# Antibody Fv variants against a DUF1840 domain-containing protein

Target, from Pseudomonadota: MVTQFSCSSSSTFIVTKDLAPIIFKTIEKEALSEGIILNHEFDASLSALKKIAELDIQTDGNIPLSVRFYPLIQMINVAKSSNDKFILWKSLR

Starting Fv, numbered sequentially along each chain: VH: EVKLVESGGGLVQPGGSLKLSCAASGITLGDYLMSWVRQTPEKRLEWVAYIEPDSSKTYYPDTVKGRFTISRDNAKNSLYLQMSSLRSEDTAMYYCARLVLYVYLDDDTDVWGAGTTVTVSS VL: DIQMTQSPSSLSASLGGKVTITCKASQDISDDLAWYQHKPGKGPRLLIQYADFLQPDIPSRFTGSGSGRDYSFSISNLEPEDIAIYYCLQLYRGLTFGGGTQLEIK

Predicted starting complex, target first:
Amino acid sequence: MVTQFSCSSSSTFIVTKDLAPIIFKTIEKEALSEGIILNHEFDASLSALKKIAELDIQTDGNIPLSVRFYPLIQMINVAKSSNDKFILWKSLR
Amino acid sequence: EVKLVESGGGLVQPGGSLKLSCAASGITLGDYLMSWVRQTPEKRLEWVAYIEPDSSKTYYPDTVKGRFTISRDNAKNSLYLQMSSLRSEDTAMYYCARLVLYVYLDDDTDVWGAGTTVTVSS
Amino acid sequence: DIQMTQSPSSLSASLGGKVTITCKASQDISDDLAWYQHKPGKGPRLLIQYADFLQPDIPSRFTGSGSGRDYSFSISNLEPEDIAIYYCLQLYRGLTFGGGTQLEIK
């Protein structure tokens, strides 16, 4: 299942079915079919994504996690600066 | 509206050096993952380098590692590829690109230039 | 490294017809495959990602399918502007392009 991430201040993007579980583990969310990242969770989520990316922990080979996490990291950064309330995710078929 | 223009290609002898440039308009290059991709005379496409949006981290395949350096100048909104120790197999059309490694639902964000030709020949 | 075997290397078809191009990966790539169109004098254009997800503004006559190691790309109702080289790209582990398919209209 590919997963869609959306926020009012950023373009919606989709991640692969292999990447989504890695993201949920990193930001400490259950792998539910839909959910949210709340505004007060943005800093912790961003810090966790950046930390894992900097440690260069590879789960799928040669493409580094810093590259694969980039769209979510950018979405959180923009959501912070725009003072958005949350980021949504939803599983797509 | 968004445009990437490569320049700096040309004829160079084996062992030589060349610096490619990519000028962007309609997009702020520093905000994006940027890459160089080449098309060989045999019409094969190969990635050559990546640079991260907000750091100096760079990535290369083994075929060019140690010989090529990707960089950017945010003040000039430009991307560069410094090539050294050039070999005949480096002959190709070189493209500056923002490769989309995932799908954006709102817009197509995969952007490529028209390319610049590098010929490595004696 | 993942190898991508693209077939055929060249293809000739009639206007209004249908063509199919295949890519076979050396291992399962979990649908992390894109299709590109490349015309002389321009950069490559992304058509399809995740095996079958059509990009915005790309006509529905372009389709992709497949899973695991075996992927297909089709163009129906061929038009003169479809003359190009087509490439698959796996993004599962590293980046590997297929060898390309030159499409000609006879």

All structures here are predicted, and the binding outcomes are computed from them, not measured.

## Heavy p.Glu52Ala, light p.Leu91Tyr

With heavy p.Glu52Ala and light p.Leu91Tyr, the variant ranks level with the starting Fv, which remains the working design. Alanine gives up the CDR-H2 glutamate's hydrogen bond to target Ser66, and heavy Asp31 and Pro53 lose hold of target Tyr70. In CDR-L3, leucine only grazed target Ile63 and Arg68, and tyrosine finds no lasting partner. The lost contacts seem dispensable.

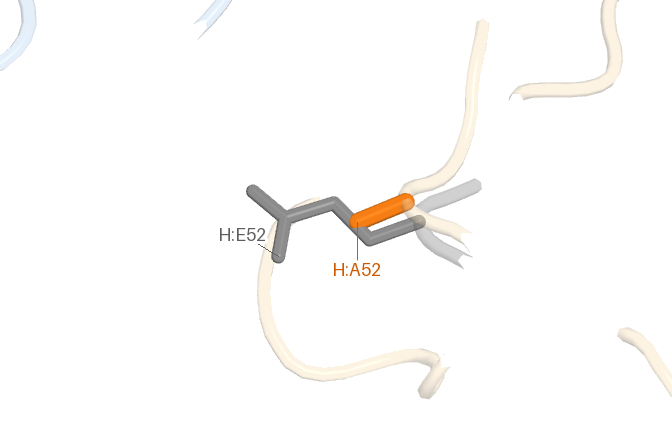
Heavy p.Glu52Ala, with the old binder overlaid on the new pose and no target residue near enough to draw; close-ups show old side chains in gray, new in orange and target residues in blue. Only one of the repeated predictions is pictured each time, with dashes for its possible hydrogen bonds; the text goes by what most predictions agree on, which may be fewer bonds.

## Heavy p.Tyr104Thr, p.Leu105Ser

Heavy p.Tyr104Thr with p.Leu105Ser ranks worse, and the complex cannot be modelled reliably. These CDR-H3 side chains covered target Gln4 and the stretch from Ser11 to Ile14, while the Leu105 backbone bonded to target Thr12. Two small polar residues probably bury too little of this strand.

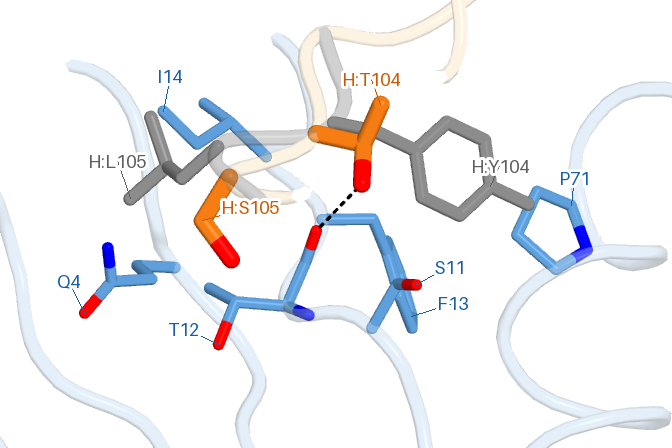
Heavy p.Tyr104Thr and p.Leu105Ser beside target Gln4, Ser11 to Ile14 and Pro71.

## Heavy p.Asp107His, light p.Asp32Tyr

Pairing heavy p.Asp107His with light p.Asp32Tyr gives a variant that ranks better and becomes the working design. In CDR-L1, aspartate hardly reached target Thr16 and Arg68; tyrosine lies against both and hydrogen-bonds to Thr16. In CDR-H3, histidine bonds to target Ser11, where aspartate had no stable partner. Light Gly94 also gains a backbone bond to target Gly61, while heavy Asp106 loses its bond to target Thr12. Either edit could account for the gain.

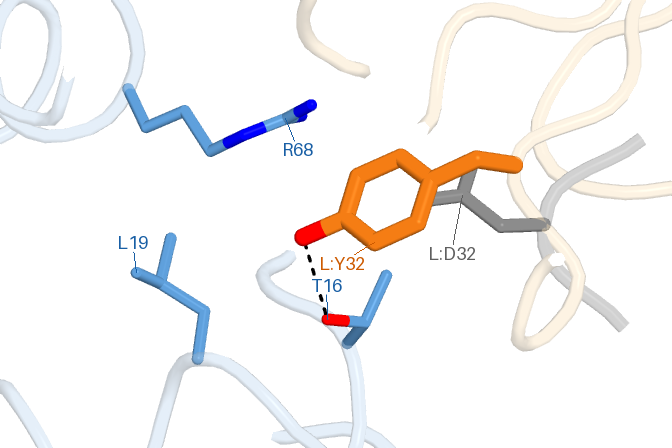
Light p.Asp32Tyr with target Thr16, Leu19 and Arg68.

## Light p.Leu91Trp

On its own, light p.Leu91Trp ranks better and is carried forward. Position 91 keeps the backbone hydrogen bond it now makes to target Arg68, so the changes lie among its neighbours. Light Tyr32 and Tyr92 engage target Asp18, and light Tyr50 trades contact with target Ile14 and Val15 for a bond to the Lys17 backbone. The bulky indole may help by repositioning these loops.

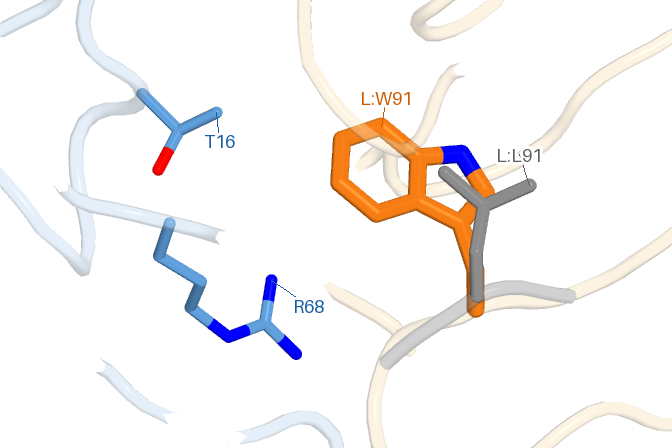
Light p.Leu91Trp near target Thr16 and Arg68.

## Heavy p.Tyr50Leu, p.Glu52Ile, p.Tyr59Gln, light p.Trp91Glu

The combination of heavy p.Tyr50Leu, p.Glu52Ile and p.Tyr59Gln with light p.Trp91Glu ranks worse. Heavy Tyr50 bonded to the target backbone from Gly61 to Ile63, whereas leucine merely brushes Ile63. Heavy Ile52 adds contact with target Val67, and Gln59 exchanges packing against target Gln58 for a bond to the Asn62 backbone. Light Glu91 keeps the backbone bond to target Arg68, but the light Tyr32 and Tyr50 contacts gained with tryptophan disappear. That reversal may contribute, though no edit is isolated.

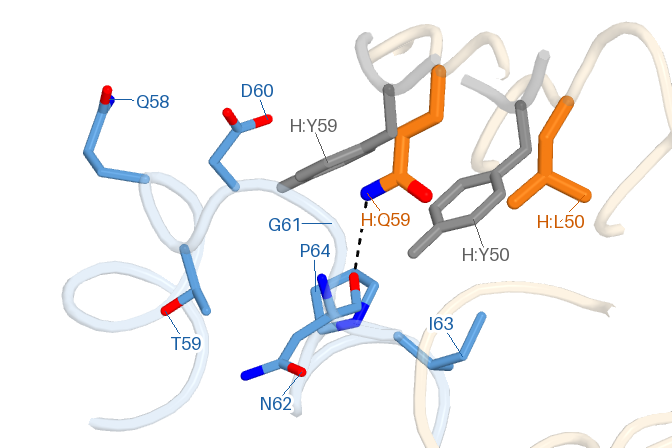
Heavy p.Tyr50Leu and p.Tyr59Gln along target Gln58 to Pro64.

## Heavy p.Tyr59Glu, light p.Tyr32Ile

Heavy p.Tyr59Glu plus light p.Tyr32Ile ranks far worse, with no trustworthy pose. Heavy Tyr59 rested against target Gln58, and light Tyr32 spanned target Thr16, Asp18 and Arg68. Isoleucine has neither the reach nor the hydroxyl for that polar patch, and glutamate may be unwelcome near target Asp60.

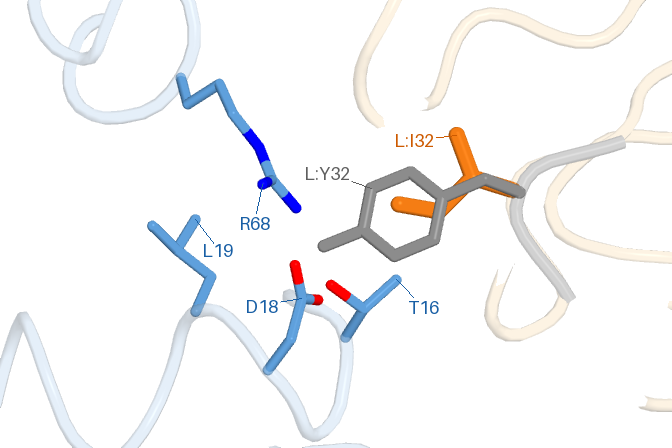
Light p.Tyr32Ile with target Thr16, Asp18, Leu19 and Arg68.

## Light p.Ser30Thr, p.Tyr32Phe

The variant carrying light p.Ser30Thr and p.Tyr32Phe ranks far worse, and its placement is uncertain. Ser30 hydrogen-bonded to target Asp18, and Tyr32 to target Thr16. Threonine keeps a hydroxyl while phenylalanine loses one, which suggests that a ring alone is insufficient at position 32, although threonine's added methyl could also interfere.

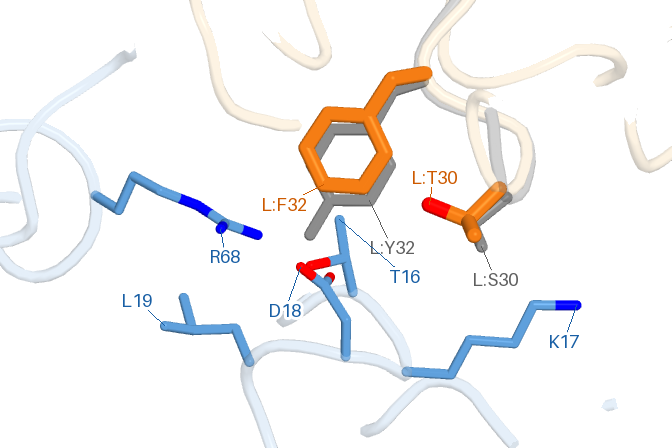
Light p.Ser30Thr and p.Tyr32Phe facing target Thr16 to Leu19 and Arg68.

## Heavy p.Asp31Tyr, light p.Tyr32Asp

Combining heavy p.Asp31Tyr with light p.Tyr32Asp ranks far worse. The CDR-H1 tyrosine turns a glancing contact with target Tyr70 into a bond through its own backbone. Light Asp32 forms a salt bridge with target Arg68 but abandons Thr16 and Asp18, and light Tyr92 also lets go of target Asp18. Charge pairing appears a poor substitute for the tyrosine's broad coverage.

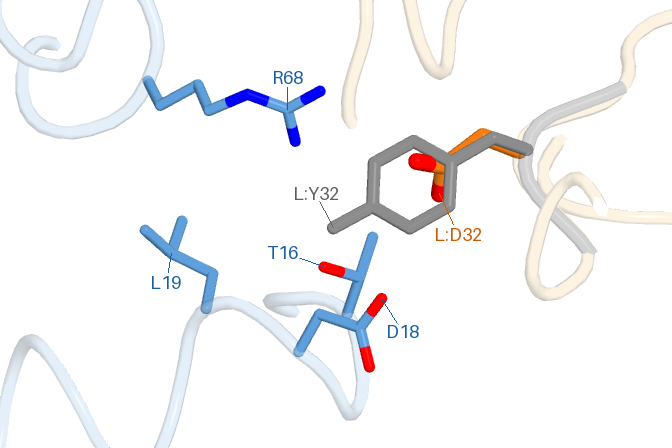
Light p.Tyr32Asp beside target Thr16, Asp18, Leu19 and Arg68.

## Heavy p.Leu33Ala, light p.Leu95Pro

Heavy p.Leu33Ala and light p.Leu95Pro leave the ranking about unchanged. The leucines touched target Val67 and Ile63 respectively, and neither replacement maintains contact. Heavy Tyr50 picks up Val67 and light Arg93 bonds to target Asn62, which may compensate.

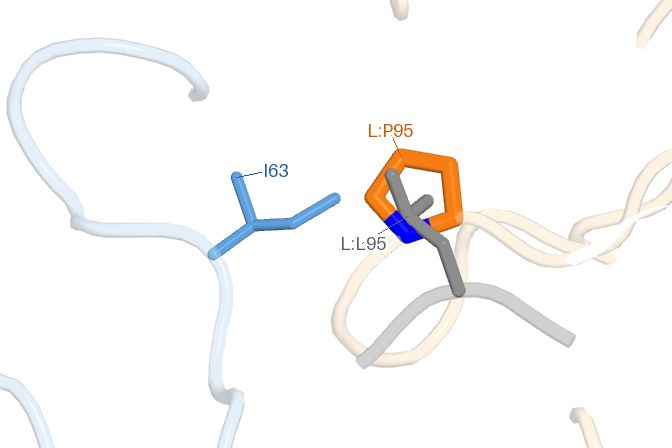
Light p.Leu95Pro and target Ile63.

## Heavy p.Leu101Phe

Heavy p.Leu101Phe ranks about the same as the working design. Both side chains sit against target Ile63, so this CDR-H3 site accepts either hydrophobic shape. Nearby, light Tyr32 gains a bond to target Arg68, while light Ser30 and Tyr92 lose theirs to target Asp18.

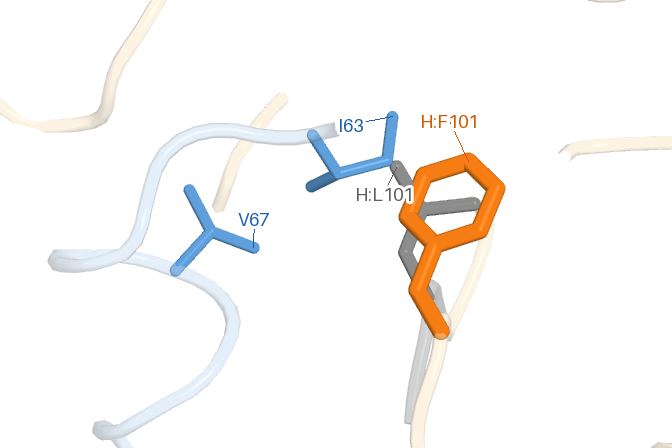
Heavy p.Leu101Phe next to target Ile63 and Val67.

## Heavy p.Tyr50Phe, p.Tyr104Val, light p.Ser30Asp, p.Leu95Phe

Together, heavy p.Tyr50Phe and p.Tyr104Val with light p.Ser30Asp and p.Leu95Phe rank roughly level. Heavy Phe50 loses the bonds to the target's Gly61 loop, and Val104 only skims target Thr12, giving up Ser11, Phe13 and Pro71. Light Asp30 puts a like charge near target Asp18, while Phe95 preserves contact with target Ile63. New bonds from heavy Asp108 to target Ser11 and light Tyr32 to target Asp18 may offset this, but the contacts do not fully explain the tolerance.

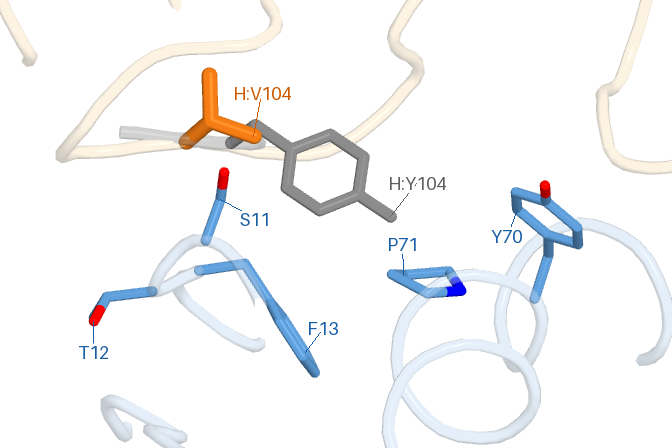
Heavy p.Tyr104Val with target Ser11 to Phe13, Tyr70 and Pro71.

## Heavy p.Tyr102Trp, p.Tyr104Arg, light p.Tyr32Trp, p.Tyr50Asp

Introducing heavy p.Tyr102Trp and p.Tyr104Arg alongside light p.Tyr32Trp and p.Tyr50Asp ranks far worse and yields no dependable model. The heavy tyrosines covered target Tyr70, Pro71, Ser11 and Phe13, while the light ones gripped the loop around target Thr16. Larger rings may not fit and new charges may be costly to bury, but the effects cannot be separated.

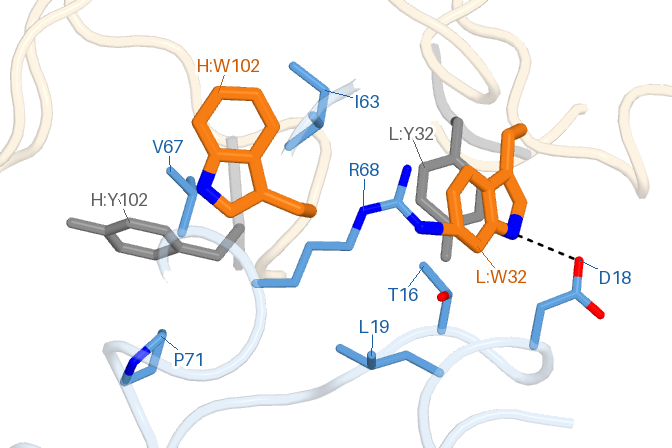
Light p.Tyr32Trp and heavy p.Tyr102Trp among target Thr16, Asp18, Ile63, Val67, Arg68 and Pro71.

## Heavy p.Pro53Ile, light p.Tyr50Ser

With heavy p.Pro53Ile and light p.Tyr50Ser, the variant ranks far worse. Isoleucine reaches target Tyr70, where proline only brushed Val67. In CDR-L2, tyrosine lay against target Val2 and Thr16 and bonded to the Lys17 backbone; serine scarcely meets Thr16. A hydroxyl on so short a side chain probably cannot do the job, though losing proline's rigidity may also matter.

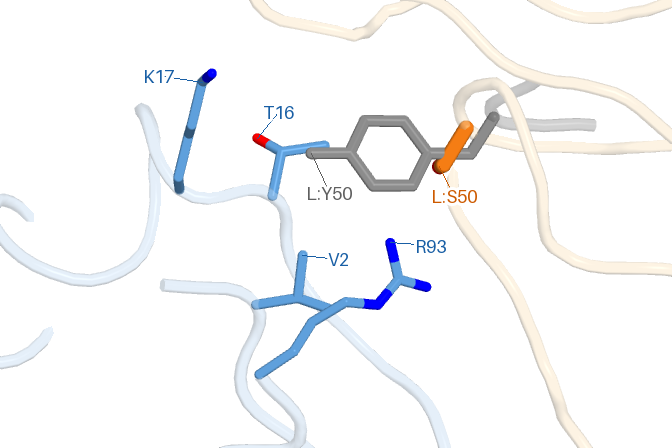
Light p.Tyr50Ser with target Val2, Thr16, Lys17 and Arg93.

## Heavy p.Pro53Val, p.Leu105Gly, light p.Trp91Leu, p.Tyr92Arg

Heavy p.Pro53Val and p.Leu105Gly, joined by light p.Trp91Leu and p.Tyr92Arg, rank worse. Heavy Gly105 keeps the backbone bond to target Thr12 but loses leucine's packing against Gln4, Thr12 and Ile14. Light Leu91 undoes a helpful edit and loses the bond to target Arg68. These losses plausibly outweigh heavy Val53 reaching target Tyr70 and light Arg92 replacing a hydrogen bond to target Asp18 with a salt bridge.

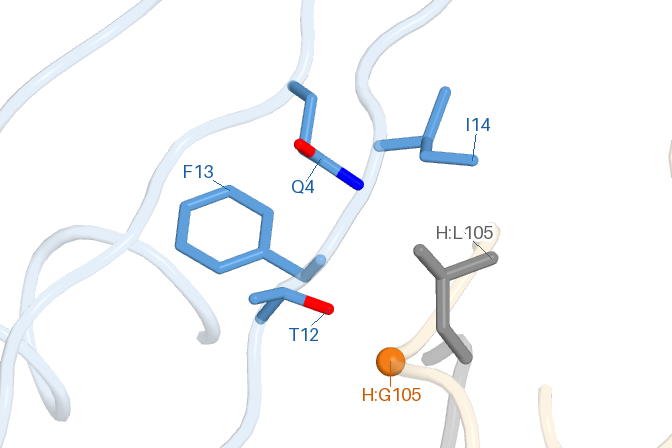
Heavy p.Leu105Gly beside target Gln4 and Thr12 to Ile14.

## Heavy p.Lys57Asn, light p.Asp31Phe

The pair heavy p.Lys57Asn and light p.Asp31Phe ranks worse. The CDR-H2 lysine sat loosely by target Glu54 and Asp56, and asparagine makes no lasting contact. Light Phe31 just grazes target Lys17, where aspartate had no persistent contact. Direct contacts explain little, but both edits remove a charge complementary to the nearby target surface.

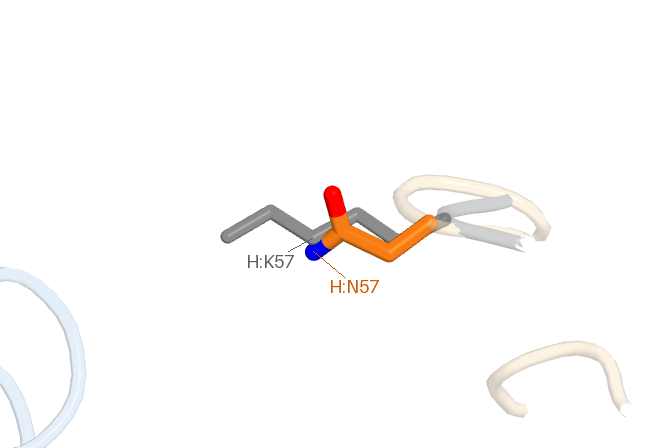
Heavy p.Lys57Asn, with the old binder overlaid on the new pose and no target residue near enough to draw.

## Light p.Asp52Tyr, p.Phe53Thr

Changing CDR-L2 with light p.Asp52Tyr and p.Phe53Thr ranks worse. Asp52 formed a salt bridge with target Arg93, and Phe53 leaned on that arginine and target Ile14. Neither replacement engages the target, and light Tyr50 loses its bond to the target Lys17 backbone. An acid beside a ring seems well suited to the arginine.

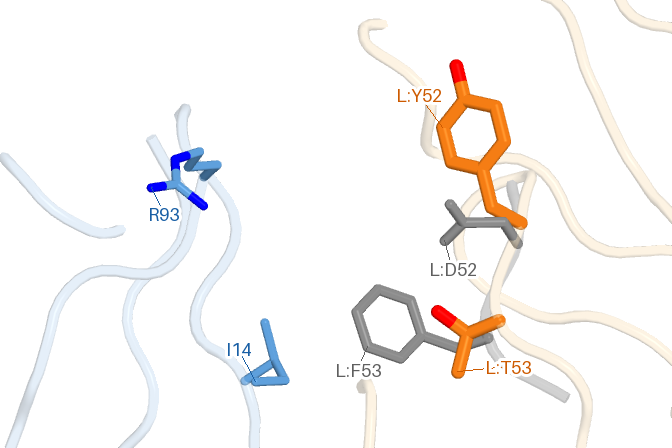
Light p.Asp52Tyr and p.Phe53Thr near target Ile14 and Arg93.

## Heavy p.Asp106Glu

Alone, heavy p.Asp106Glu ranks no differently to speak of. The longer acid still bonds to the target Thr12 backbone but no longer rests against Ser11. Either length appears adequate.

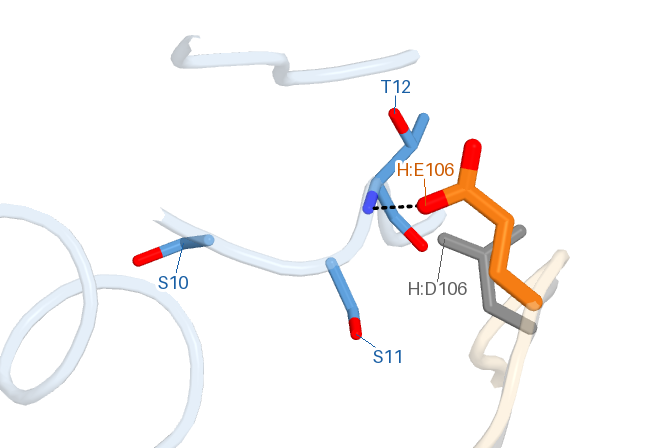
Heavy p.Asp106Glu with target Ser10 to Thr12.

## Heavy p.Lys57Arg, p.Leu101Phe, p.Asp106Glu, light p.Tyr92Lys

The variant with heavy p.Lys57Arg, p.Leu101Phe and p.Asp106Glu and light p.Tyr92Lys ranks far better and becomes the working design. Heavy Arg57 reaches the target Asp56 backbone, Phe101 covers target Val67 as well as Ile63, and Glu106 adds bonds from its own backbone to target Ser11 and Thr12. Light Lys92 gives up the backbone bond to target Arg68 but forms a salt bridge with Asp18. Heavy Val103 also spreads onto target Val15 and Thr16.

Phe101 and Glu106 were each neutral alone, so the gain may come from the basic residues or from the edits cooperating. The salt bridge is no guarantee, since light Arg92 made one in a variant that ranks worse.

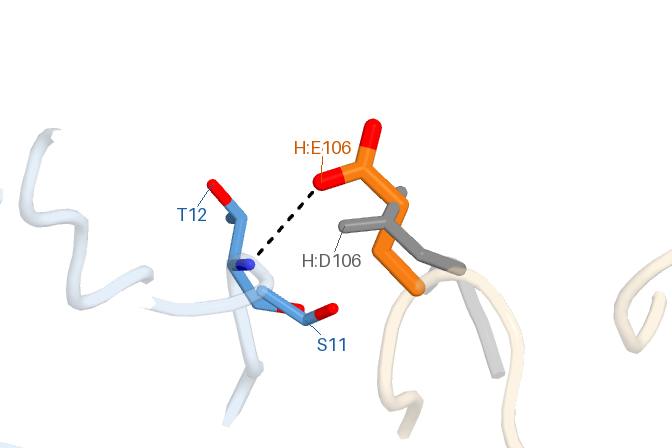
Heavy p.Asp106Glu against target Ser11 and Thr12.

## The resulting design

The best design overall carries heavy p.Lys57Arg, p.Leu101Phe, p.Asp106Glu and p.Asp107His, and light p.Asp32Tyr, p.Leu91Trp and p.Tyr92Lys. It ranks far better than the starting Fv, and its interface is predicted with confidence.

Final Fv: VH: EVKLVESGGGLVQPGGSLKLSCAASGITLGDYLMSWVRQTPEKRLEWVAYIEPDSSRTYYPDTVKGRFTISRDNAKNSLYLQMSSLRSEDTAMYYCARLVFYVYLEHDTDVWGAGTTVTVSS VL: DIQMTQSPSSLSASLGGKVTITCKASQDISDYLAWYQHKPGKGPRLLIQYADFLQPDIPSRFTGSGSGRDYSFSISNLEPEDIAIYYCLQWKRGLTFGGGTQLEIK

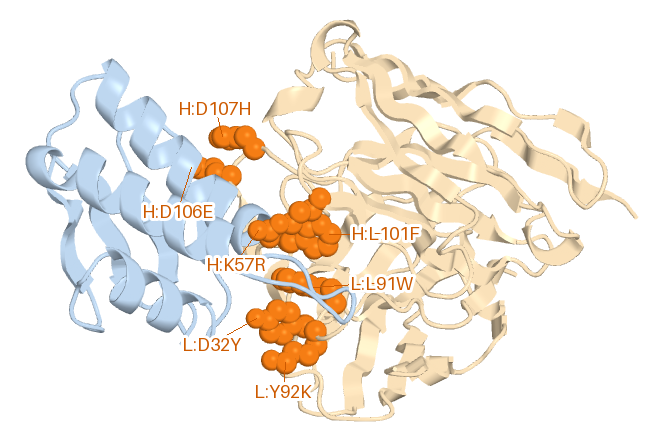
The whole final complex, with the target in pale blue, the binder in pale orange and side chains that differ from the start as orange spheres.

## What this target wants from a binder

The predictions favor a light chain that surrounds target Thr16, Lys17, Asp18 and Arg68 with large aromatics: tyrosines at 32 and 50, which offer both a ring and a hydrogen bond, and tryptophan at 91, the only edit to help alone. Every variant replacing either tyrosine ranks far worse, though always with other edits present.

They also favor CDR-H3 pairing backbone to backbone with target Thr12 and Ile14, supported by heavy Val103, a substantial hydrophobic side chain at 105 and an acid at 106. Heavy 101 takes leucine or phenylalanine against target Ile63. Around the edges, the preferred design matches charges: heavy Arg57 near target Asp56, light Lys92 at target Asp18, and light Asp52, backed by Phe53, at target Arg93.

Heavy 33, 50, 52 and 104 and light 95 tolerate some substitutions. The models argue against shrinking the light-chain aromatics or heavy Leu105, removing complementary charges at the rim, and trading broad packing for a lone salt bridge.